# Redesigning a Minibinder Surface Against a LexA DNA-Binding Domain

The target is a LexA DNA-binding domain-containing protein from Eubacteriales; LexA is best known as the repressor of the bacterial SOS response to DNA damage. The binder is a minibinder of 92 residues. Every structure and outcome below was computed, and no laboratory measurement of affinity supports them.

Target sequence: MQKHPPRNHEKRIQIMEYMLNFATEQGRQPSVREIGIAAGLQSTSTTAGYLKRMVNEGLLAKSEKAKRSYFVTGYAAEMLRGKAS

Starting binder sequence: GPRYTFTADRASAPGELARLTLTEDDGTETSFEFDPDDGRSLERLAERIKEALPDAREVHVTMPYPKDVGLRRLLVYIPEDDDDATHPVVVN

## The site and the starting interface

The site on the target combines three kinds of surface. Helical residues L20, A23 and T24 offer a mostly nonpolar patch, with N21 beside them; a second helical stretch runs from G74 to R81. Strand residues A61, F71 and V72 add further nonpolar surface. The loops are more polar, and include R28, S63, E64 and K65.

The starting binder met this site mainly through its strands. In strand 4, E58 lay against target S63 and E64, H60 against F71, and P64 against L20. In strand 5, L75 sat over A23 and T24, Y77 reached Q29 and F71, and P79 touched S63. In strand 6, T86 paired with G27 through the backbone. This design was the first incumbent.

## E to D at position 58

The first substitution shortened an acidic side chain in strand 4. In the incumbent, E58 packed against target S63, and its side chain hydrogen-bonded to the backbone of E64.

E58D against the incumbent, for predicted binding: advantage to the incumbent, which was kept. The model gave no reliable placement for D58. Aspartate carries the same charge on a shorter side chain, so lost reach is a plausible reason.

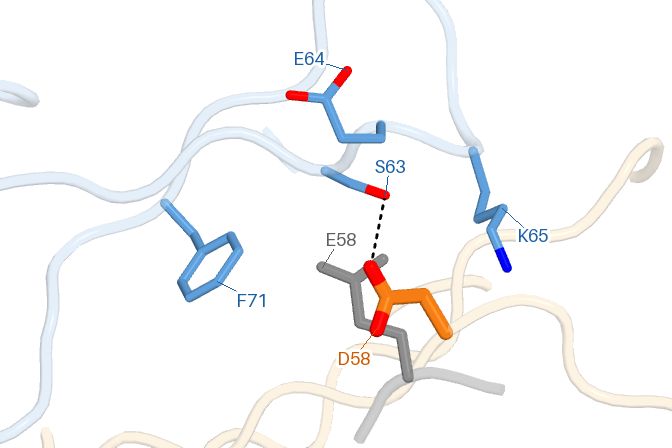
Close-up of E to D at position 58, with the old side chain in gray, the new one in orange, and target residues S63, E64, K65 and F71 in blue. Throughout, dashed lines are the polar contacts of just the one model drawn; some don't hold up in repeat predictions, and the text doesn't count them.

## L to F at position 75

This variant placed an aromatic ring in the middle of strand 5, where L75 packed against target A23 and T24.

Introduced into this binder, the substitution was a predicted setback for binding, and the incumbent stayed in place. The position of F75 could not be modelled with confidence. Phenylalanine is also nonpolar, so the likelier difficulty is its size and flat shape.

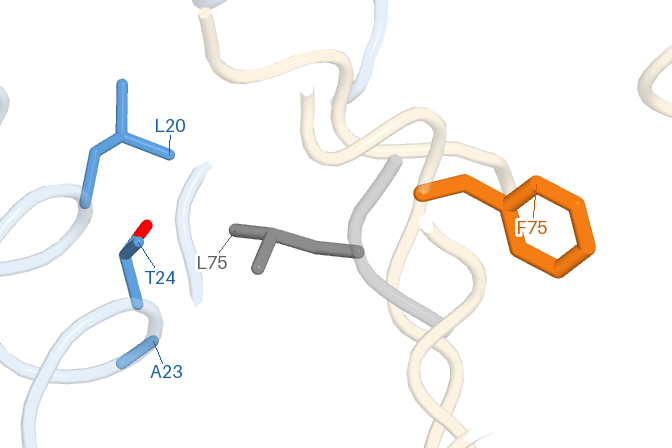
Close-up of L to F at position 75, laid onto the earlier design's pose, with target residues L20, A23 and T24.

## E to T at position 80 with D to Q at position 84

Two acidic residues were replaced together by uncharged ones. E80, in strand 5, made only marginal contact with target K65. D84, in strand 6, skirted G27, R28, Q29 and S69.

With both substitutions made, the binder was expected to grip the target more loosely than the incumbent, which was retained. Neither new side chain had a dependable modelled position. Both edits removed negative charge close to basic target residues, which may have contributed, but the pair cannot be separated.

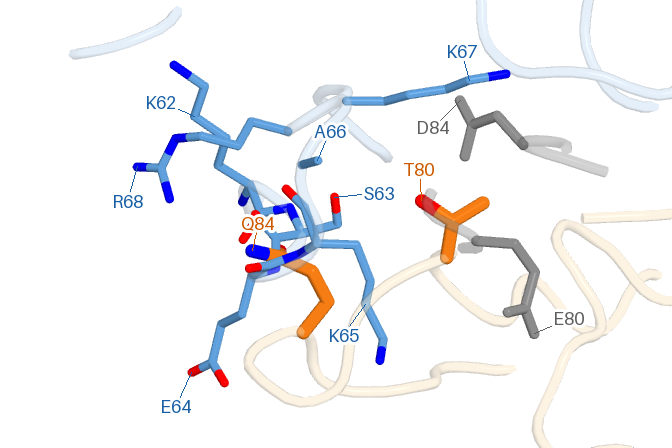
Close-up of E to T at position 80 and D to Q at position 84, laid onto the earlier design's pose, near target residues including K65 and R68.

## P to Q at position 64 with D to E at position 84

P64 sat in strand 4 and packed against target L20. D84 was still at the edge of the loop around G27 and R28. This variant gave position 64 a polar side chain and lengthened the acid at position 84.

After the two substitutions, the predicted affinity for the target was higher, and the variant became the new incumbent. Q64 kept its contact with L20 and added hydrogen bonds to N21 and T24, while E84 had only a glancing contact with G27. Elsewhere, binder T62 gained a side-chain hydrogen bond to the backbone of V72, and Y65 gained one to E78; M63 no longer packed against R81, nor L75 against A23. Glutamine's ability to hydrogen-bond offers a reasonable explanation, though the result belongs to the pair.

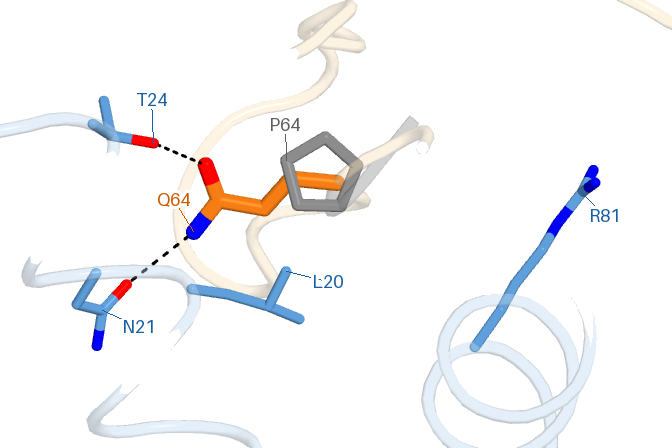
Close-up of P to Q at position 64, with target residues L20, N21, T24 and R81.

## L to F at position 75, on the new background

The same leucine-to-phenylalanine change was made in the new incumbent, where L75 packed against target T24 alone.

F75 against L75, for predicted binding: a large advantage to the incumbent, which was not replaced. Once more the ring had no trustworthy modelled position. The inference from size still fits: a bulky aromatic appears hard to accommodate here.

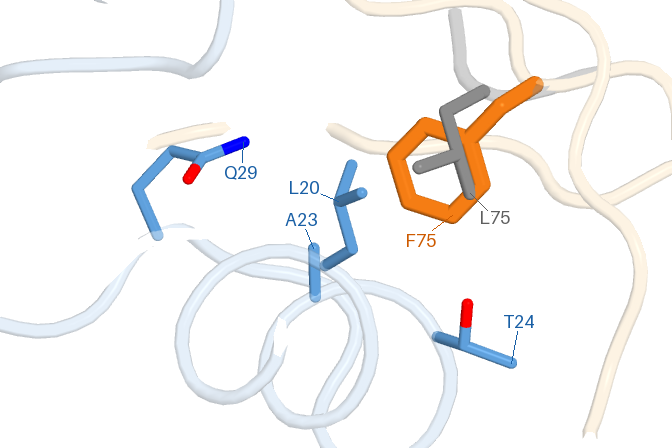
Close-up of L to F at position 75 in the later background, with target residues L20, A23, T24 and Q29.

## P to V at position 79

P79 lay near the end of strand 5, packed against target S63. The substitution exchanged its ring for a branched nonpolar side chain.

Introduced into this binder, valine was a predicted improvement for binding, and the variant became the incumbent. V79 packed against A66 instead of S63. Binder E84 gained a hydrogen bond to S69, while Y77 lost its own to that residue. A nonpolar side chain meeting alanine rather than serine is a better chemical match, which may account for part of the gain.

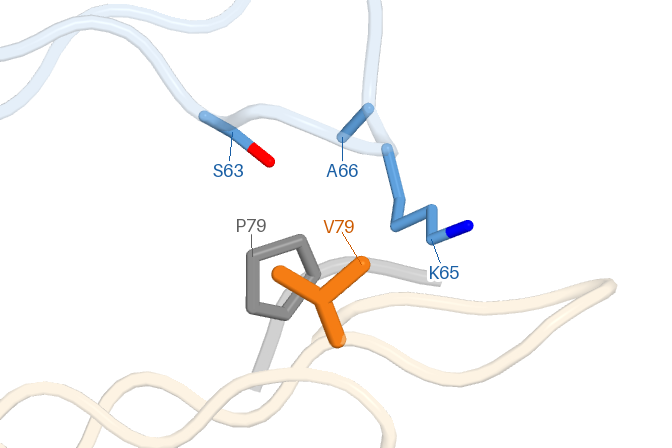
Close-up of P to V at position 79, with target residues S63, K65 and A66.

## R to M at position 72 with L to P at position 75

R72, in a binder loop, lay close to target R81, a pairing of like charges. L75 packed against T24. This variant replaced the arginine with an uncharged side chain and put proline into the strand.

With these changes, the binder was predicted to grip the target far more loosely than the incumbent, which carried on. Neither new residue could be placed with confidence. Proline lacks the backbone N–H that strands use for pairing, so L75P is a plausible source of trouble, but no variant tested the two edits apart.

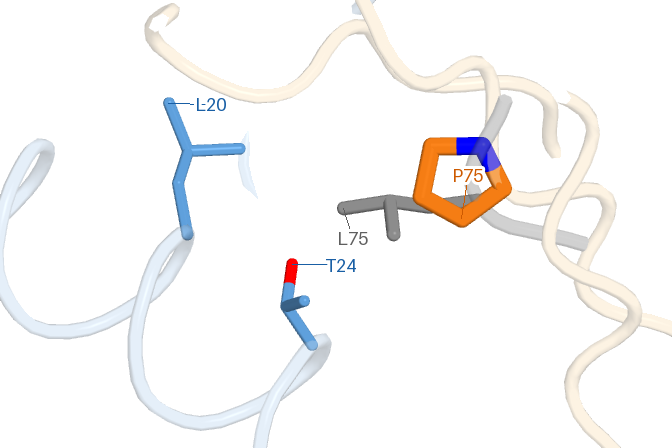
Close-up of L to P at position 75, with target residues L20 and T24.

## L to E at position 75 with E to R at position 84

Here a nonpolar residue became acidic and an acidic one became basic. L75 packed against target T24, and E84 hydrogen-bonded to S69.

After the double substitution, the predicted affinity was much lower, and the incumbent stood. The model was unsure of both new side chains. A charge at position 75 suits the nearby nonpolar surface poorly, and an arginine at 84 brings positive charge towards R28; either could have contributed.

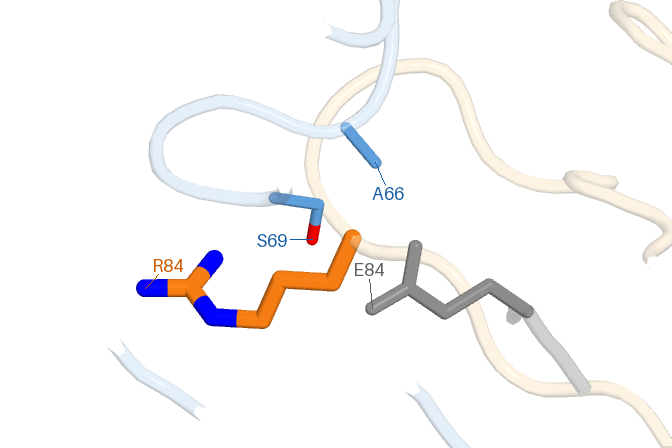
Close-up of E to R at position 84, laid onto the earlier design's pose, with target residues A66 and S69.

## E to D at position 58, with Q64 and V79 present

By this stage E58 was more deeply engaged. It packed against target S63, E64 and K65, and its side chain hydrogen-bonded to S63 and to the backbone of E64 and K65.

D58 against E58, for predicted binding: advantage to the incumbent, which was kept. D58 retained only the hydrogen bond to S63. New packing by binder R57 on K65 and by L75 on L20 did not make up the difference. The shorter side chain probably cannot maintain the full set of contacts.

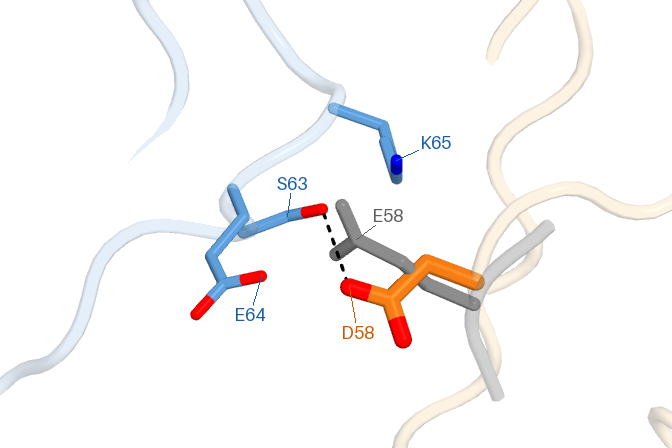
Close-up of E to D at position 58 with Q64 and V79 present, showing target residues S63, E64 and K65.

## T to R at position 62

T62 is in strand 4, where its side chain hydrogen-bonded to the backbone of target V72. The substitution replaced this small residue with a long, positively charged one.

Introduced into this binder, arginine was a severe predicted setback for binding, and the incumbent was unchanged. R62 had no well-defined position in the model. Its bulk and charge seem poorly suited to a place occupied by a compact side chain.

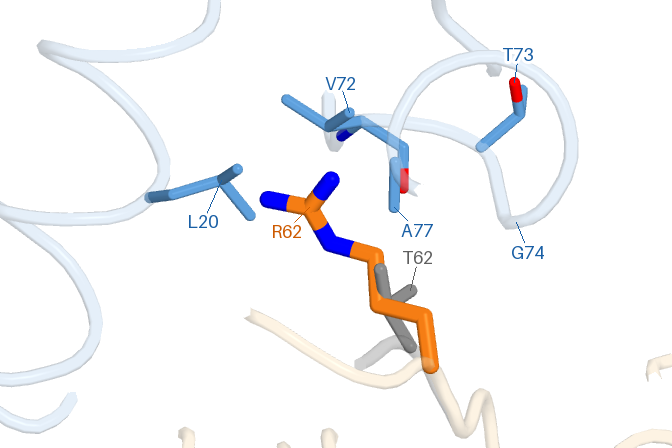
Close-up of T to R at position 62, laid onto the earlier design's pose, with target residues L20, V72, T73, G74 and A77.

## D to G at position 83

D83, in strand 6, had no lasting contact with the target. Glycine removed its side chain altogether.

With this substitution, the binder was predicted to grip the target more tightly than the incumbent, and it took over that role. G83 made no steady contact either. Changes appeared elsewhere: T62 gained a side-chain hydrogen bond to the backbone of T73, Y65 packed on A77, and Y77 regained its hydrogen bond to S69. Y65 lost its hydrogen bond to E78, binder K67 left A84, and R72 was no longer close to R81. The contacts at position 83 itself do not explain the gain.

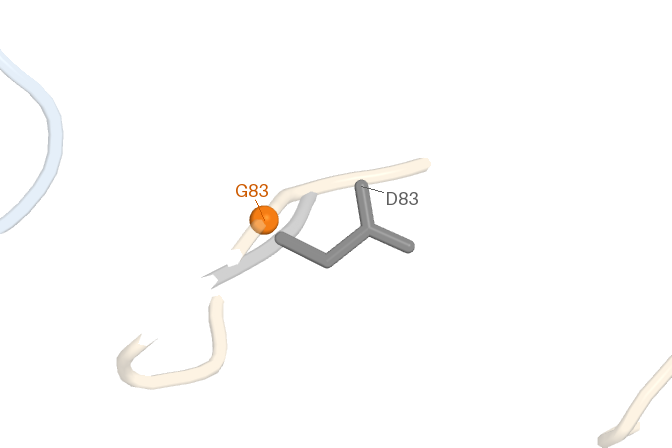
Close-up of D to G at position 83, where no target residue lies close enough to be drawn.

## E to D at position 58, with G83 present

E58 kept its hydrogen bonds to target S63 and to the backbone of E64 and K65, along with its packing on all three. It also lay near E64, a like charge.

After the substitution, the predicted affinity was far lower, and the incumbent held. D58 again kept only the hydrogen bond to S63. R57 packed on K65 and V79 on A66, but T62 lost its hydrogen bond to the T73 backbone, Y65 its packing on A77, and Y77 its hydrogen bond to S69. Relief from the like charge evidently did not compensate; lost reach remains the simplest inference.

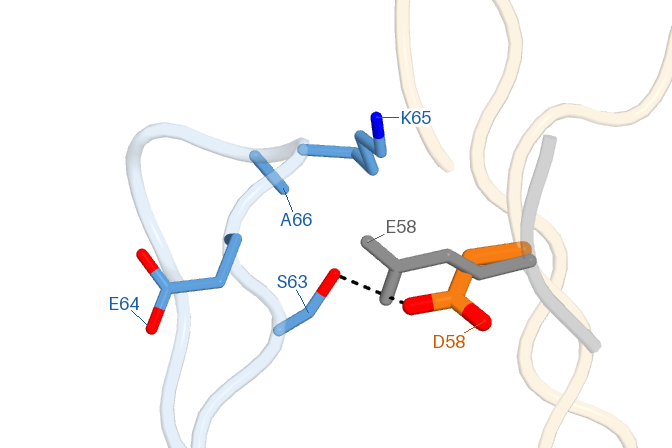
Close-up of E to D at position 58 with G83 present, showing target residues S63, E64, K65 and A66.

## H to F at position 60

H60, in strand 4, packed against target F71. The substitution put a fully nonpolar aromatic ring in its place.

F60 against H60, for predicted binding: about a tie, so the incumbent was retained. F60 packed against A61 and S63 as well as F71, and binder T62 also came to rest on F71. The contacts do not show why this broader packing brought no predicted benefit.

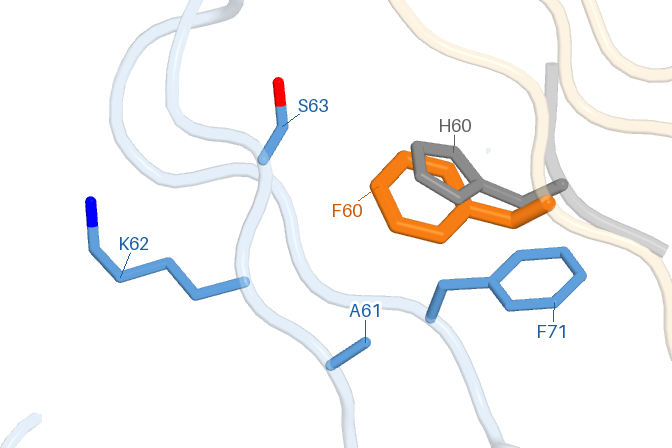
Close-up of H to F at position 60, with target residues A61, K62, S63 and F71.

## E to D at position 43

E43, in helix 1 of the binder, had no steady contact with the target. The substitution kept the charge and shortened the side chain.

Introduced into this binder, aspartate was a predicted improvement for binding, and the variant became the incumbent. D43 packed against G74, and its side chain hydrogen-bonded to the backbone of G74 and Y75. Nearby, L42 packed on G74, V61 formed a backbone pairing with G74, and T62 packed on V72, though T62 lost its hydrogen bond to the V72 backbone. E58 moved off E64, easing the like-charge proximity. The new polar contacts are the likeliest reason for the gain.

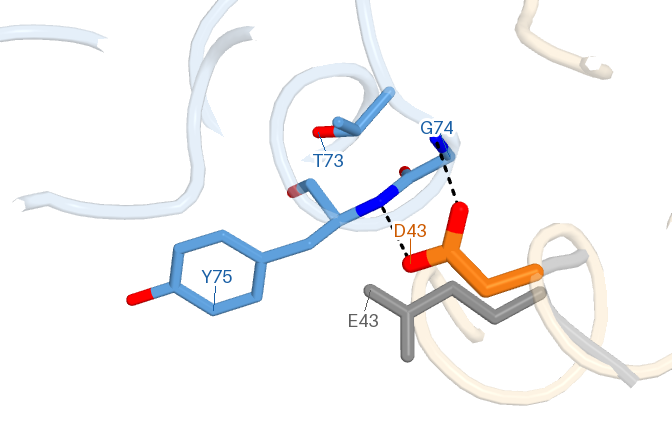
Close-up of E to D at position 43, with the old binder laid onto the new pose and target residues T73, G74 and Y75.

## T to S at position 62

T62 now packed against target V72, and its side chain hydrogen-bonded to the backbone of T73. Serine keeps the hydroxyl but lacks the methyl group.

With serine in place, the binder was predicted to grip the target more loosely than the incumbent, which remained. S62 still packed on V72 but lost the hydrogen bond to T73. Y77 gained packing on Q29, while the backbone of G39 lost its hydrogen bond to E78, and E84 its packing on R28. D38 also moved away from the like charge of E78. The lost hydrogen bond at position 62 is a plausible part of the cause.

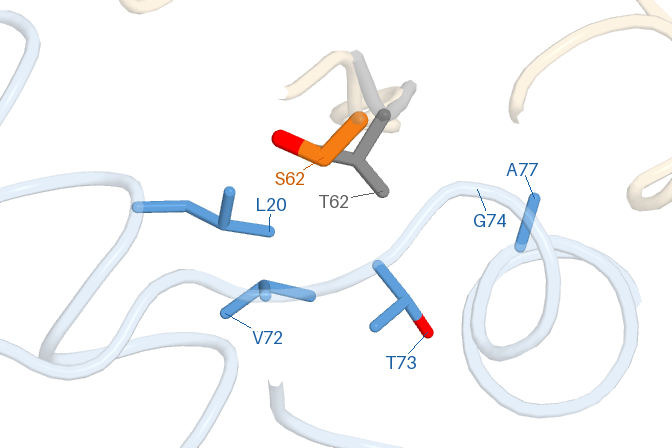
Close-up of T to S at position 62, with target residues L20, V72, T73, G74 and A77.

## D to E at position 81

D81, in a binder loop, formed a salt bridge with target K65. Glutamate preserved the charge on a longer side chain.

After this substitution, the predicted affinity was lower, and the incumbent was kept. E81 made no steady contact with the target. E58 packed on K65, Y77 on Q29 and V79 on A66, yet these gains did not offset the change. Loss of the salt bridge is the likely reason.

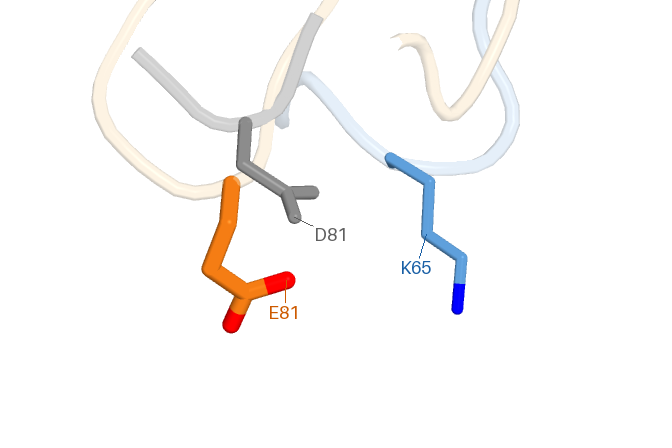
Close-up of D to E at position 81, with target residue K65.

## The best design

The best design was the variant that introduced D43. It differs from the starting binder by E43D, P64Q, P79V, D83G and D84E, and its predicted binding is far better.

Final binder sequence: GPRYTFTADRASAPGELARLTLTEDDGTETSFEFDPDDGRSLDRLAERIKEALPDAREVHVTMQYPKDVGLRRLLVYIVEDDGEATHPVVVN

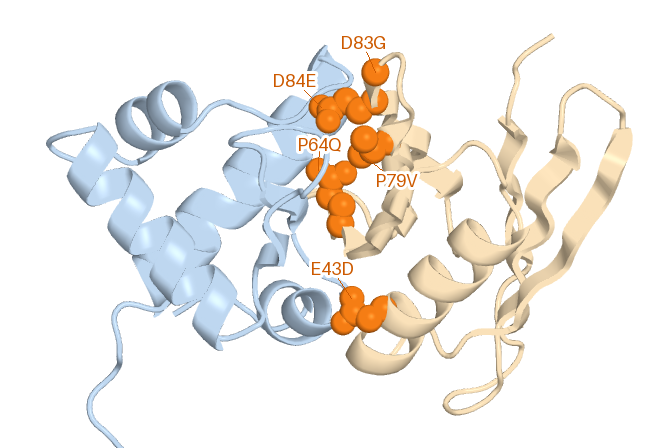
The whole complex, with the target in pale blue, the binder in pale orange, and the side chains that differ from the start shown as orange spheres.

## What this target wants from a binder

The predictions favor a binder that matches each part of the site with a side chain of the right length and polarity. Beside target S63, E64 and K65, position 58 calls for glutamate; aspartate lost ground in every background tried. At position 81 the preference is reversed: aspartate reaches K65 in the model, and glutamate does not. At position 43, aspartate is favored for its contacts with the backbone of G74 and Y75.

Position 62 favors threonine, which is compact and able to hydrogen-bond. Serine was predicted to be worse and arginine much worse. Position 75 favors leucine near L20 and T24: phenylalanine failed to improve it in two backgrounds, and the variants carrying proline or glutamate also fell back, though each had a second edit. Position 79 favors valine over proline, while position 60 tolerates either histidine or phenylalanine against F71.

Other lessons are less certain. Glutamine at position 64 suits the mixed surface of L20 and N21, but it arrived together with glutamate at 84. An acid at 84 looks sensible near R28, although every change there was paired with another. Glycine at 83 is favored without a contact to explain it.

The predictions advise against bulk or charge in the tight nonpolar positions, and against assuming that two acids are interchangeable: a small difference in length repeatedly changed the predicted result.